# Fitting a minibinder to a helical surface of orotidine 5'-phosphate decarboxylase

The chemical problem at this site is to cover exposed hydrophobic side chains while accommodating the charged groups around them, which are costly to take out of water. The target is orotidine 5'-phosphate decarboxylase from a Marine Group I thaumarchaeote, and the binder is a helical protein of 86 residues. All structures and binding outcomes here are a model's predictions, computed rather than measured.

Target sequence: MKLIIALDGMGFDRAFELIVSLGPHVDGFKINHTLWERTSMFTKYEGELFVDLKLWDTPNSVCSVVEMILEKGATMTTISTFNNSEVFQCLHQYSEDIKLLGVTYLTSWNPEEQFQITREMPYNMWRRHIERIKKYGFAGIVCSAQDIQDIKRVDDNLLRVCPGITFKSSNSGQVRTTTPRRAQEDGADYAIIGRSITKANHPVETIEKIKKTLEFRLIP

Starting binder: SLYEKLKEVVENSSPEEFAEKIKELADEYGGGSVFLRALQVMVAHNISLSKESQKALLKVGKKSYGSEAEEMLEIVLKVLKKIRSQ

In silico complex, binder last:
């Protein structure tokens, strides 16, 4: 399981301080539109640079934005699975250059509200939406770690990118949260960790503690 | 890895050697990547560069980051000061 630190909701100076201090200890960083204008955030960083925009727009608009974030050095980005097939067909040209990640509904939604909005059980929606994106070279899907087992029944080959991962005394505001260890056991490929790290007194020490919880011991 | 190569260069080079080695790594791996990882090495190992070596590092970073390279280095220098005062 790879570890990505979410830098959402902070200014450039703090975000860059964390990139410098945490970079050697993690697999990448996630930004959104709030840090878009700072070109140093889009460096040729060896790790993952996840630009999380959850794009839902016309084909030309989505492809133009993806091309821009590719030029800035992004390695991962999010696309709503509610886009039409013309959007996915346009995006297919980028599928070997950037990890395209599908977003069905936001992982912050509770099941009752999700059903009221979509009128559909999550499993049935995942089945249809995963089928639509797979043939266009999407690398993975954003999901709650709690849903991994159900998503694996639909498809086990797509990368599972899991926000809502918390470690000790977290006030994430997420409805469905889990620990890094639990997310790994459930089969998450990426864990997105925010305030548990970025608001910790000693972020580097906290990430090293998390890594120790992820170590497996083989018992003969 | 580039990080391990930069760790050796940052820890062990005279200012003249630093400038030469950093330029060679930038030609191979790209100036932006070398600049960022050198800053990461400085913080991770609590290493201050000489003013001459800082100038050589900025020269490498400016091709990718322009004037932001100076701001990025200034942030790292403040972080190093904070670490040393604790």

The target offers a nonpolar patch of F12, F16, V20 and P24, bordered by acidic D13, E17 and E46 and basic R38. The binder meets it mainly with helices 3 and 5. Each trial changes the template, meaning the best design so far, and is compared with it. The changed residues always belong to the binder.

## Trial 1: Y3F and E71K

Y3F removes the hydroxyl from a ring resting on target P24. E71K reverses a charge that lies against target F12, close to D13 and salt-bridged to R38. Predicted affinity falls sharply, and the binder can no longer be placed reliably. Facing R38 with another positive charge may cost more than relieving repulsion from D13 gains, though Y3F could contribute. The starting design remains the template.

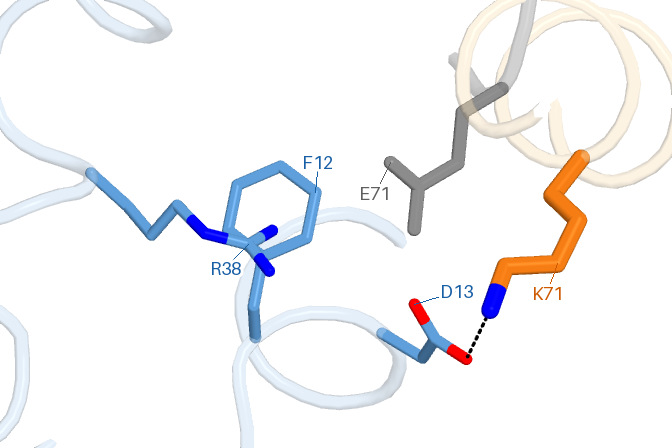
E71K, with the old side chain in gray, the new one in orange and target F12, D13 and R38 in blue. Here and below, any dashes link polar atoms that lie close in one sampled model; the text follows the consensus of the predictions, so the two can differ.

## Trial 2: I75V

I75V trims a carbon from a helix 5 residue that touches target F12, D13 and F16. The variant scores about level with the template and is not kept. Valine gives up F12 but meets target E17 along with D13 and F16, while binder Q40 picks up target Y45. These small exchanges seem to balance.

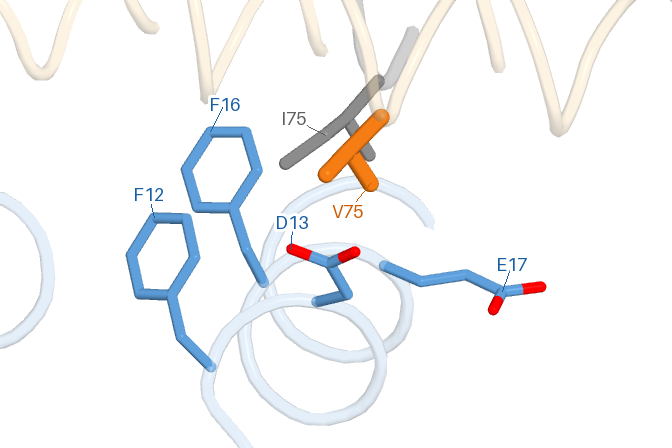
I75V beside target F12, D13, F16 and E17.

## Trial 3: R37H

Binder R37 lies against target E46 and forms a salt bridge with it. With R37H, predicted binding is essentially unchanged, and the template keeps arginine. Histidine still touches E46 but makes no salt bridge, which suggests that this ion pair adds little.

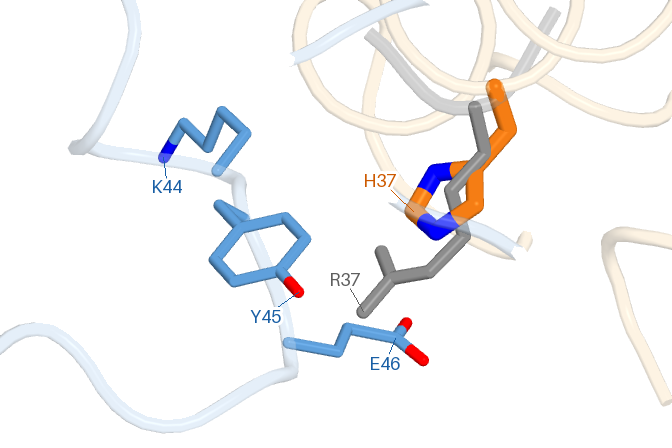
R37H with target K44, Y45 and E46.

## Trial 4: E70D and V79I

E70D shortens an acid with no consistent target contact, and V79I enlarges a side chain resting on target E17. Predicted affinity holds steady, so neither is carried forward. D70 still has no regular partner and I79 still touches E17, so the extra hydrocarbon apparently finds nothing new to cover.

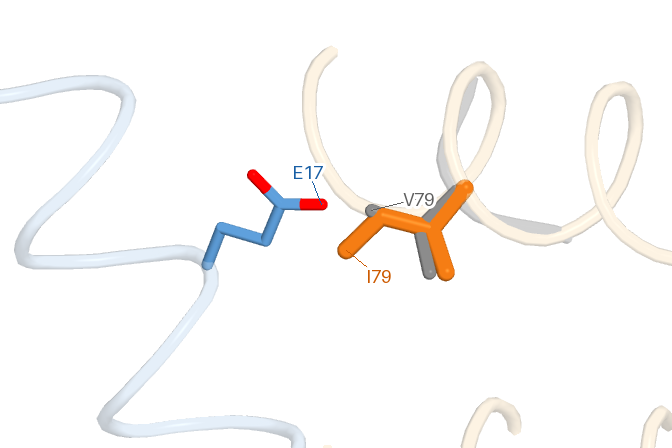
V79I next to target E17.

## Trial 5: Y65E and I75T

Y65E puts an acid in place of a ring touching target S40 and T43. I75T brings a hydroxyl to the contact with target F12, D13 and F16. The pair scores far below the template and is dropped. No dependable binding arrangement emerges. Since the similarly sized valine is tolerated at 75, threonine's polarity is a plausible problem, but so is the loss of the ring at 65.

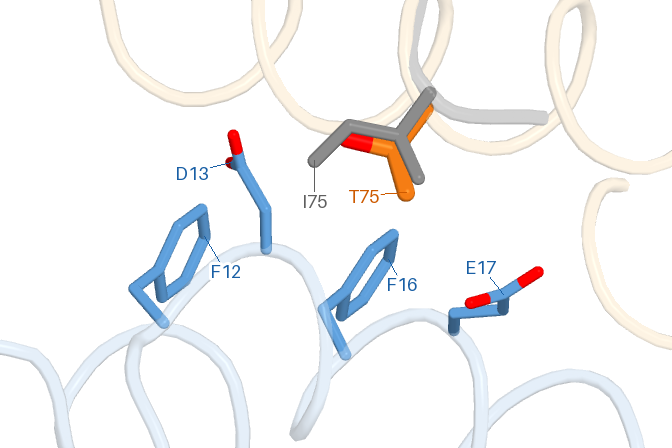
I75T among target F12, D13, F16 and E17.

## Trial 6: Y3W and Q40L

Y3W enlarges the ring on target P24. Q40L replaces a glutamine that lies over target V20 and P24 and hydrogen-bonds to the backbone of I19. Together they are predicted to diminish binding greatly, leaving the binder's position uncertain, and both are discarded. Leucine cannot supply that hydrogen bond and tryptophan may be too large, but the trial cannot separate these explanations.

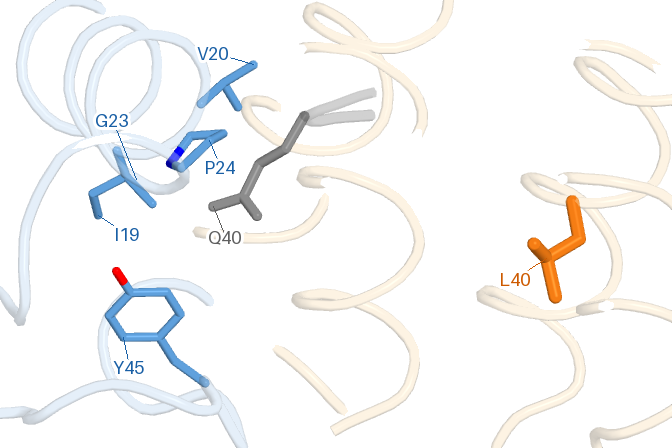
Q40L, with the variant laid onto the earlier design's pose, near target I19, V20, P24 and Y45.

## Trial 7: L2I

L2I moves the branch point of a helix 1 side chain that only grazes target E46. It makes no appreciable difference to predicted affinity, and the template stands. Isoleucine brushes E46 just as lightly, probably too lightly for its shape to matter.

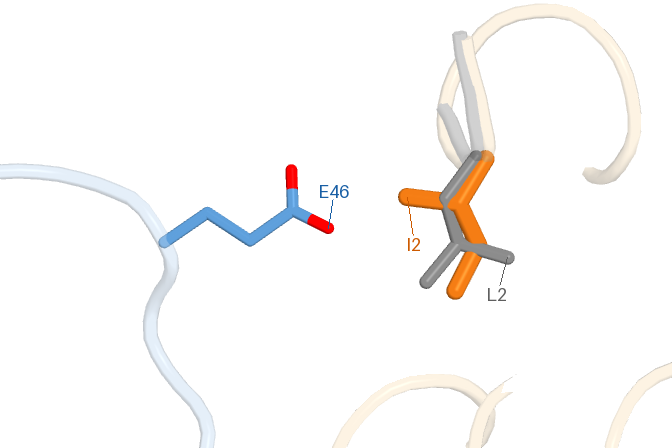
L2I near target E46.

## Trial 8: S33E and E71M

S33E replaces a serine hydrogen-bonded to the backbone of target K44. E71M removes the charge that pairs with target R38, beside F12 and D13. Predicted affinity falls steeply, with no well-defined complex, and neither change is kept. Both variants that remove the acid at 71 fare badly, consistent with a useful bridge to R38. Each carries a second change, however, and here glutamate may not fit where serine sits.

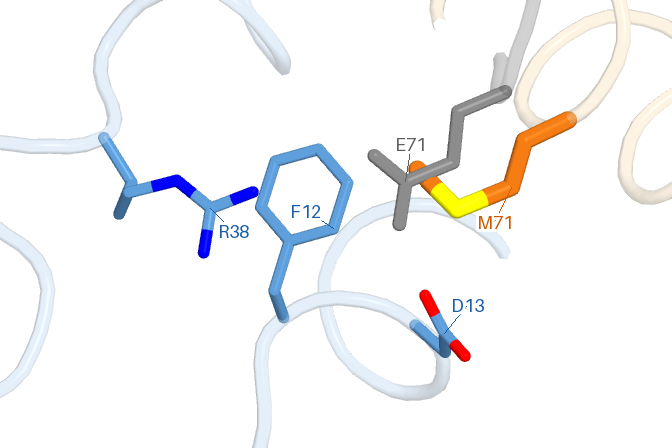
E71M with target F12, D13 and R38.

## Trial 9: V79K

V79K exchanges the small hydrophobe on target E17 for a long, positively charged side chain. Predicted affinity rises, and this variant becomes the template. K79 lies against E17, while binder L39 gains contact with target V20 and binder M72 with target F12. No salt bridge to E17 appears at this stage. A flexible chain with a polar tip may suit this acidic edge better than valine or isoleucine, letting the nonpolar surfaces settle together.

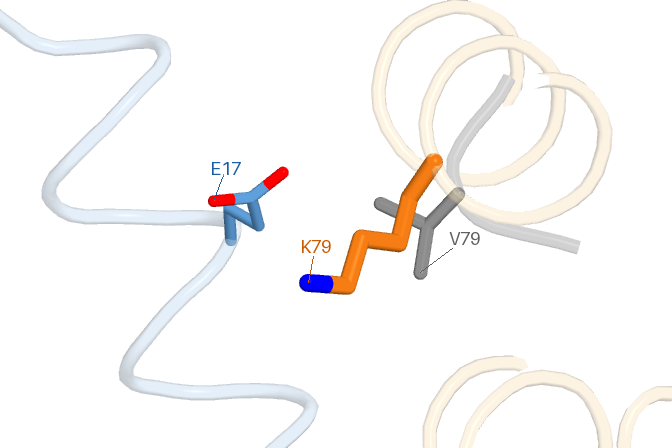
V79K beside target E17.

## Trial 10: L36K and I75V

L36K puts a charge where leucine rests on target F16 and Y45. I75V shortens a residue now touching target F12, D13, F16 and E17. This design scores far below the template and is set aside. K36 trades its aromatic contacts for hydrogen bonds to the backbone of target M41 and T43. V75 loses target F12, and binder L39 loses target V20. Because I75V alone is neutral on the earlier template, L36K is the likely cause, with its hydrogen bonds failing to repay the lost hydrophobic packing.

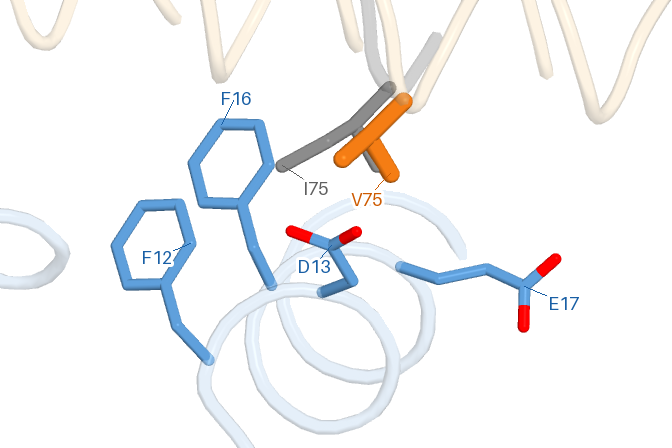
I75V shown with target F12, D13, F16 and E17.

## Trial 11: Q40W and I75K

Q40W places a bulky ring where glutamine covers target V20 and P24, and I75K adds a charge against target F12, D13, F16 and E17. There is a large fall in predicted affinity, and the template is retained. The model finds no convincing placement for this binder. Despite the nearby acids, lysine may be poorly solvated against the phenylalanines, or tryptophan may crowd the target helix.

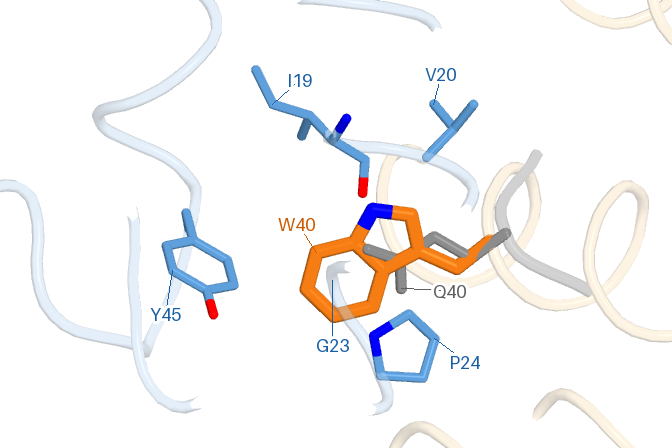
Q40W near target I19, V20, G23, P24 and Y45.

## Trial 12: L25K

L25K changes a helix 2 leucine that has no regular contact with the target. This single change is predicted to diminish binding severely and is rejected. The binding geometry becomes uncertain, and interface contacts do not explain why. The leucine may help pack the binder's own helices, a role that lysine would fill poorly.

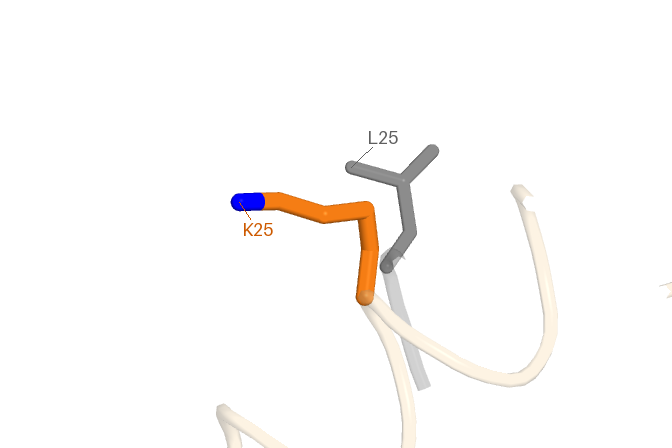
L25K, with the variant laid onto the earlier design's pose and no target residue close enough to draw.

## Trial 13: L39W and Q40H

L39W and Q40H put rings at adjacent positions on helix 3, where leucine touches target F16 and V20 and glutamine touches target V20 and P24. The variant scores far below the template, cannot be positioned with confidence and goes no further. Crowding around V20 is a reasonable guess. Every replacement of Q40 has accompanied a large loss, although none has been tested alone.

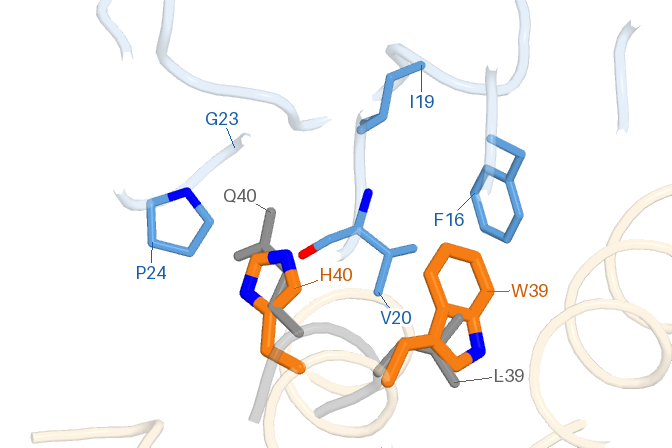
Q40H and L39W with target F16, I19, V20, G23 and P24.

## Trial 14: Y65F and E68F

Y65F removes the hydroxyl from a ring that, in this template, only skims target S40, T43 and K44. E68F replaces an acid that salt-bridges to target R38 and hydrogen-bonds to S40. Predicted affinity falls a long way, so the template stays. Both new rings reach target M41, and F65 also meets target K44, but the polar bonds at 68 disappear and binder M72 loses target F12. The new packing probably cannot replace those interactions, though the missing hydroxyl may also matter.

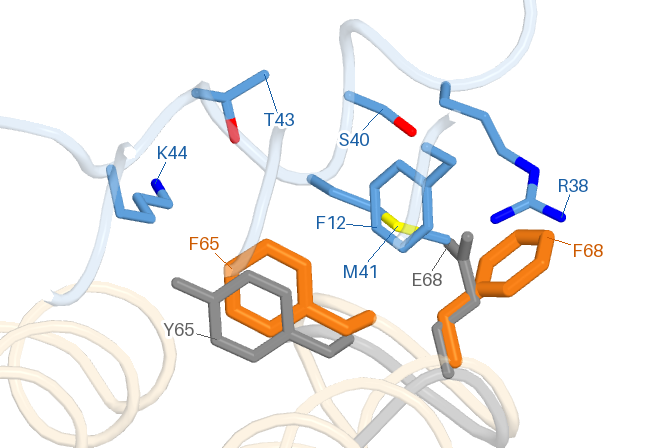
Y65F and E68F among target F12, R38, S40, M41, T43 and K44.

## Trial 15: G32A and K79Q

G32A adds a methyl where glycine scarcely reaches target K44, and K79Q neutralizes the side chain on target E17. Predicted binding stays much the same, and neither is adopted. A32 now rests on K44, Q79 touches E17 and hydrogen-bonds to its backbone, and binder Y65 bonds to the backbone of target M41. Length and polarity may matter more than charge at 79, unless alanine is masking a loss.

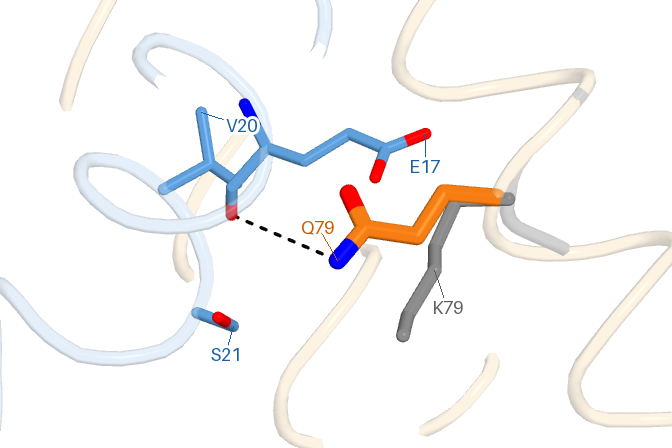
K79Q beside target E17, V20 and S21.

## Trial 16: A44N and K82R

A44N adds an amide on helix 3, and K82R swaps one basic residue for another on helix 5. Neither old residue has a consistent target contact. The pair is predicted to boost binding and becomes the template. N44 hydrogen-bonds to target H25 and to the backbone of target V20 and S21, while R82 forms a salt bridge with target E17. Both seem to extend the interface by reaching available polar groups, and their separate shares are unknown.

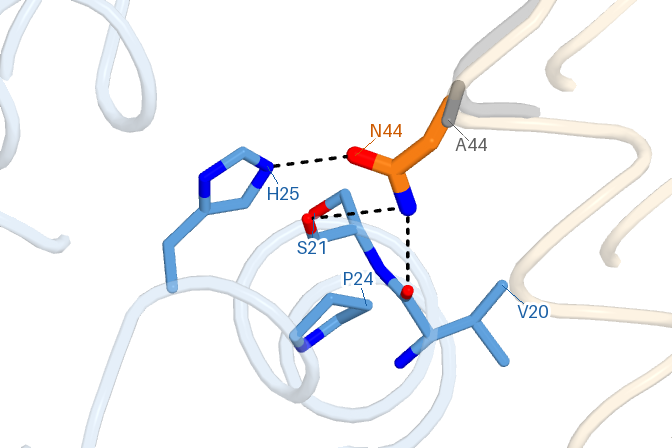
A44N with target V20, S21, P24 and H25.

## The design with A44N, V79K and K82R

The best design carries these three changes and scores far above the starting binder. Its interface is modelled with confidence, with binder K79 and R82 both salt-bridged to target E17.

Final binder: SLYEKLKEVVENSSPEEFAEKIKELADEYGGGSVFLRALQVMVNHNISLSKESQKALLKVGKKSYGSEAEEMLEIVLKKLKRIRSQ

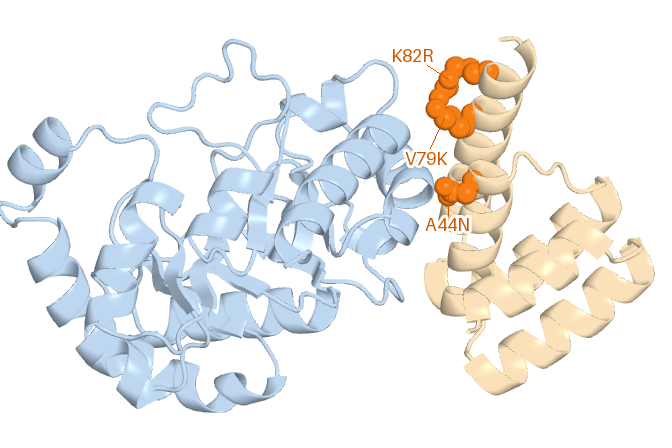
The whole final complex, with the target in pale blue, the binder in pale orange and side chains that differ from the start as orange spheres.

## What this target wants from a binder

The predictions favor a nonpolar center of moderately sized side chains. Binder L36, L39, V43, M72, I75 and V76 cover target F12, F16 and V20, while binder Y3 and Q40 cover target P24. Valine is tolerated at 75, and glutamine remains the safest choice at 40.

Around that center, they favor polar residues matched to specific partners: acids at 68 and 71 for target R38, a long polar or basic residue at 79 and arginine at 82 for target E17, and asparagine at 44 for target H25 and the nearby backbone. The gains in predicted affinity come from changes on this rim, although the salt bridge from binder R37 to target E46 looks dispensable.

The predictions argue against charged or polar residues at 36 and 75, bulky rings at 39 and 40, and removal of the acids facing target R38, with the caution that this evidence comes from paired changes. They also favor keeping leucine at binder position 25, where lysine alone greatly diminishes predicted binding even though the leucine makes no regular contact with the target.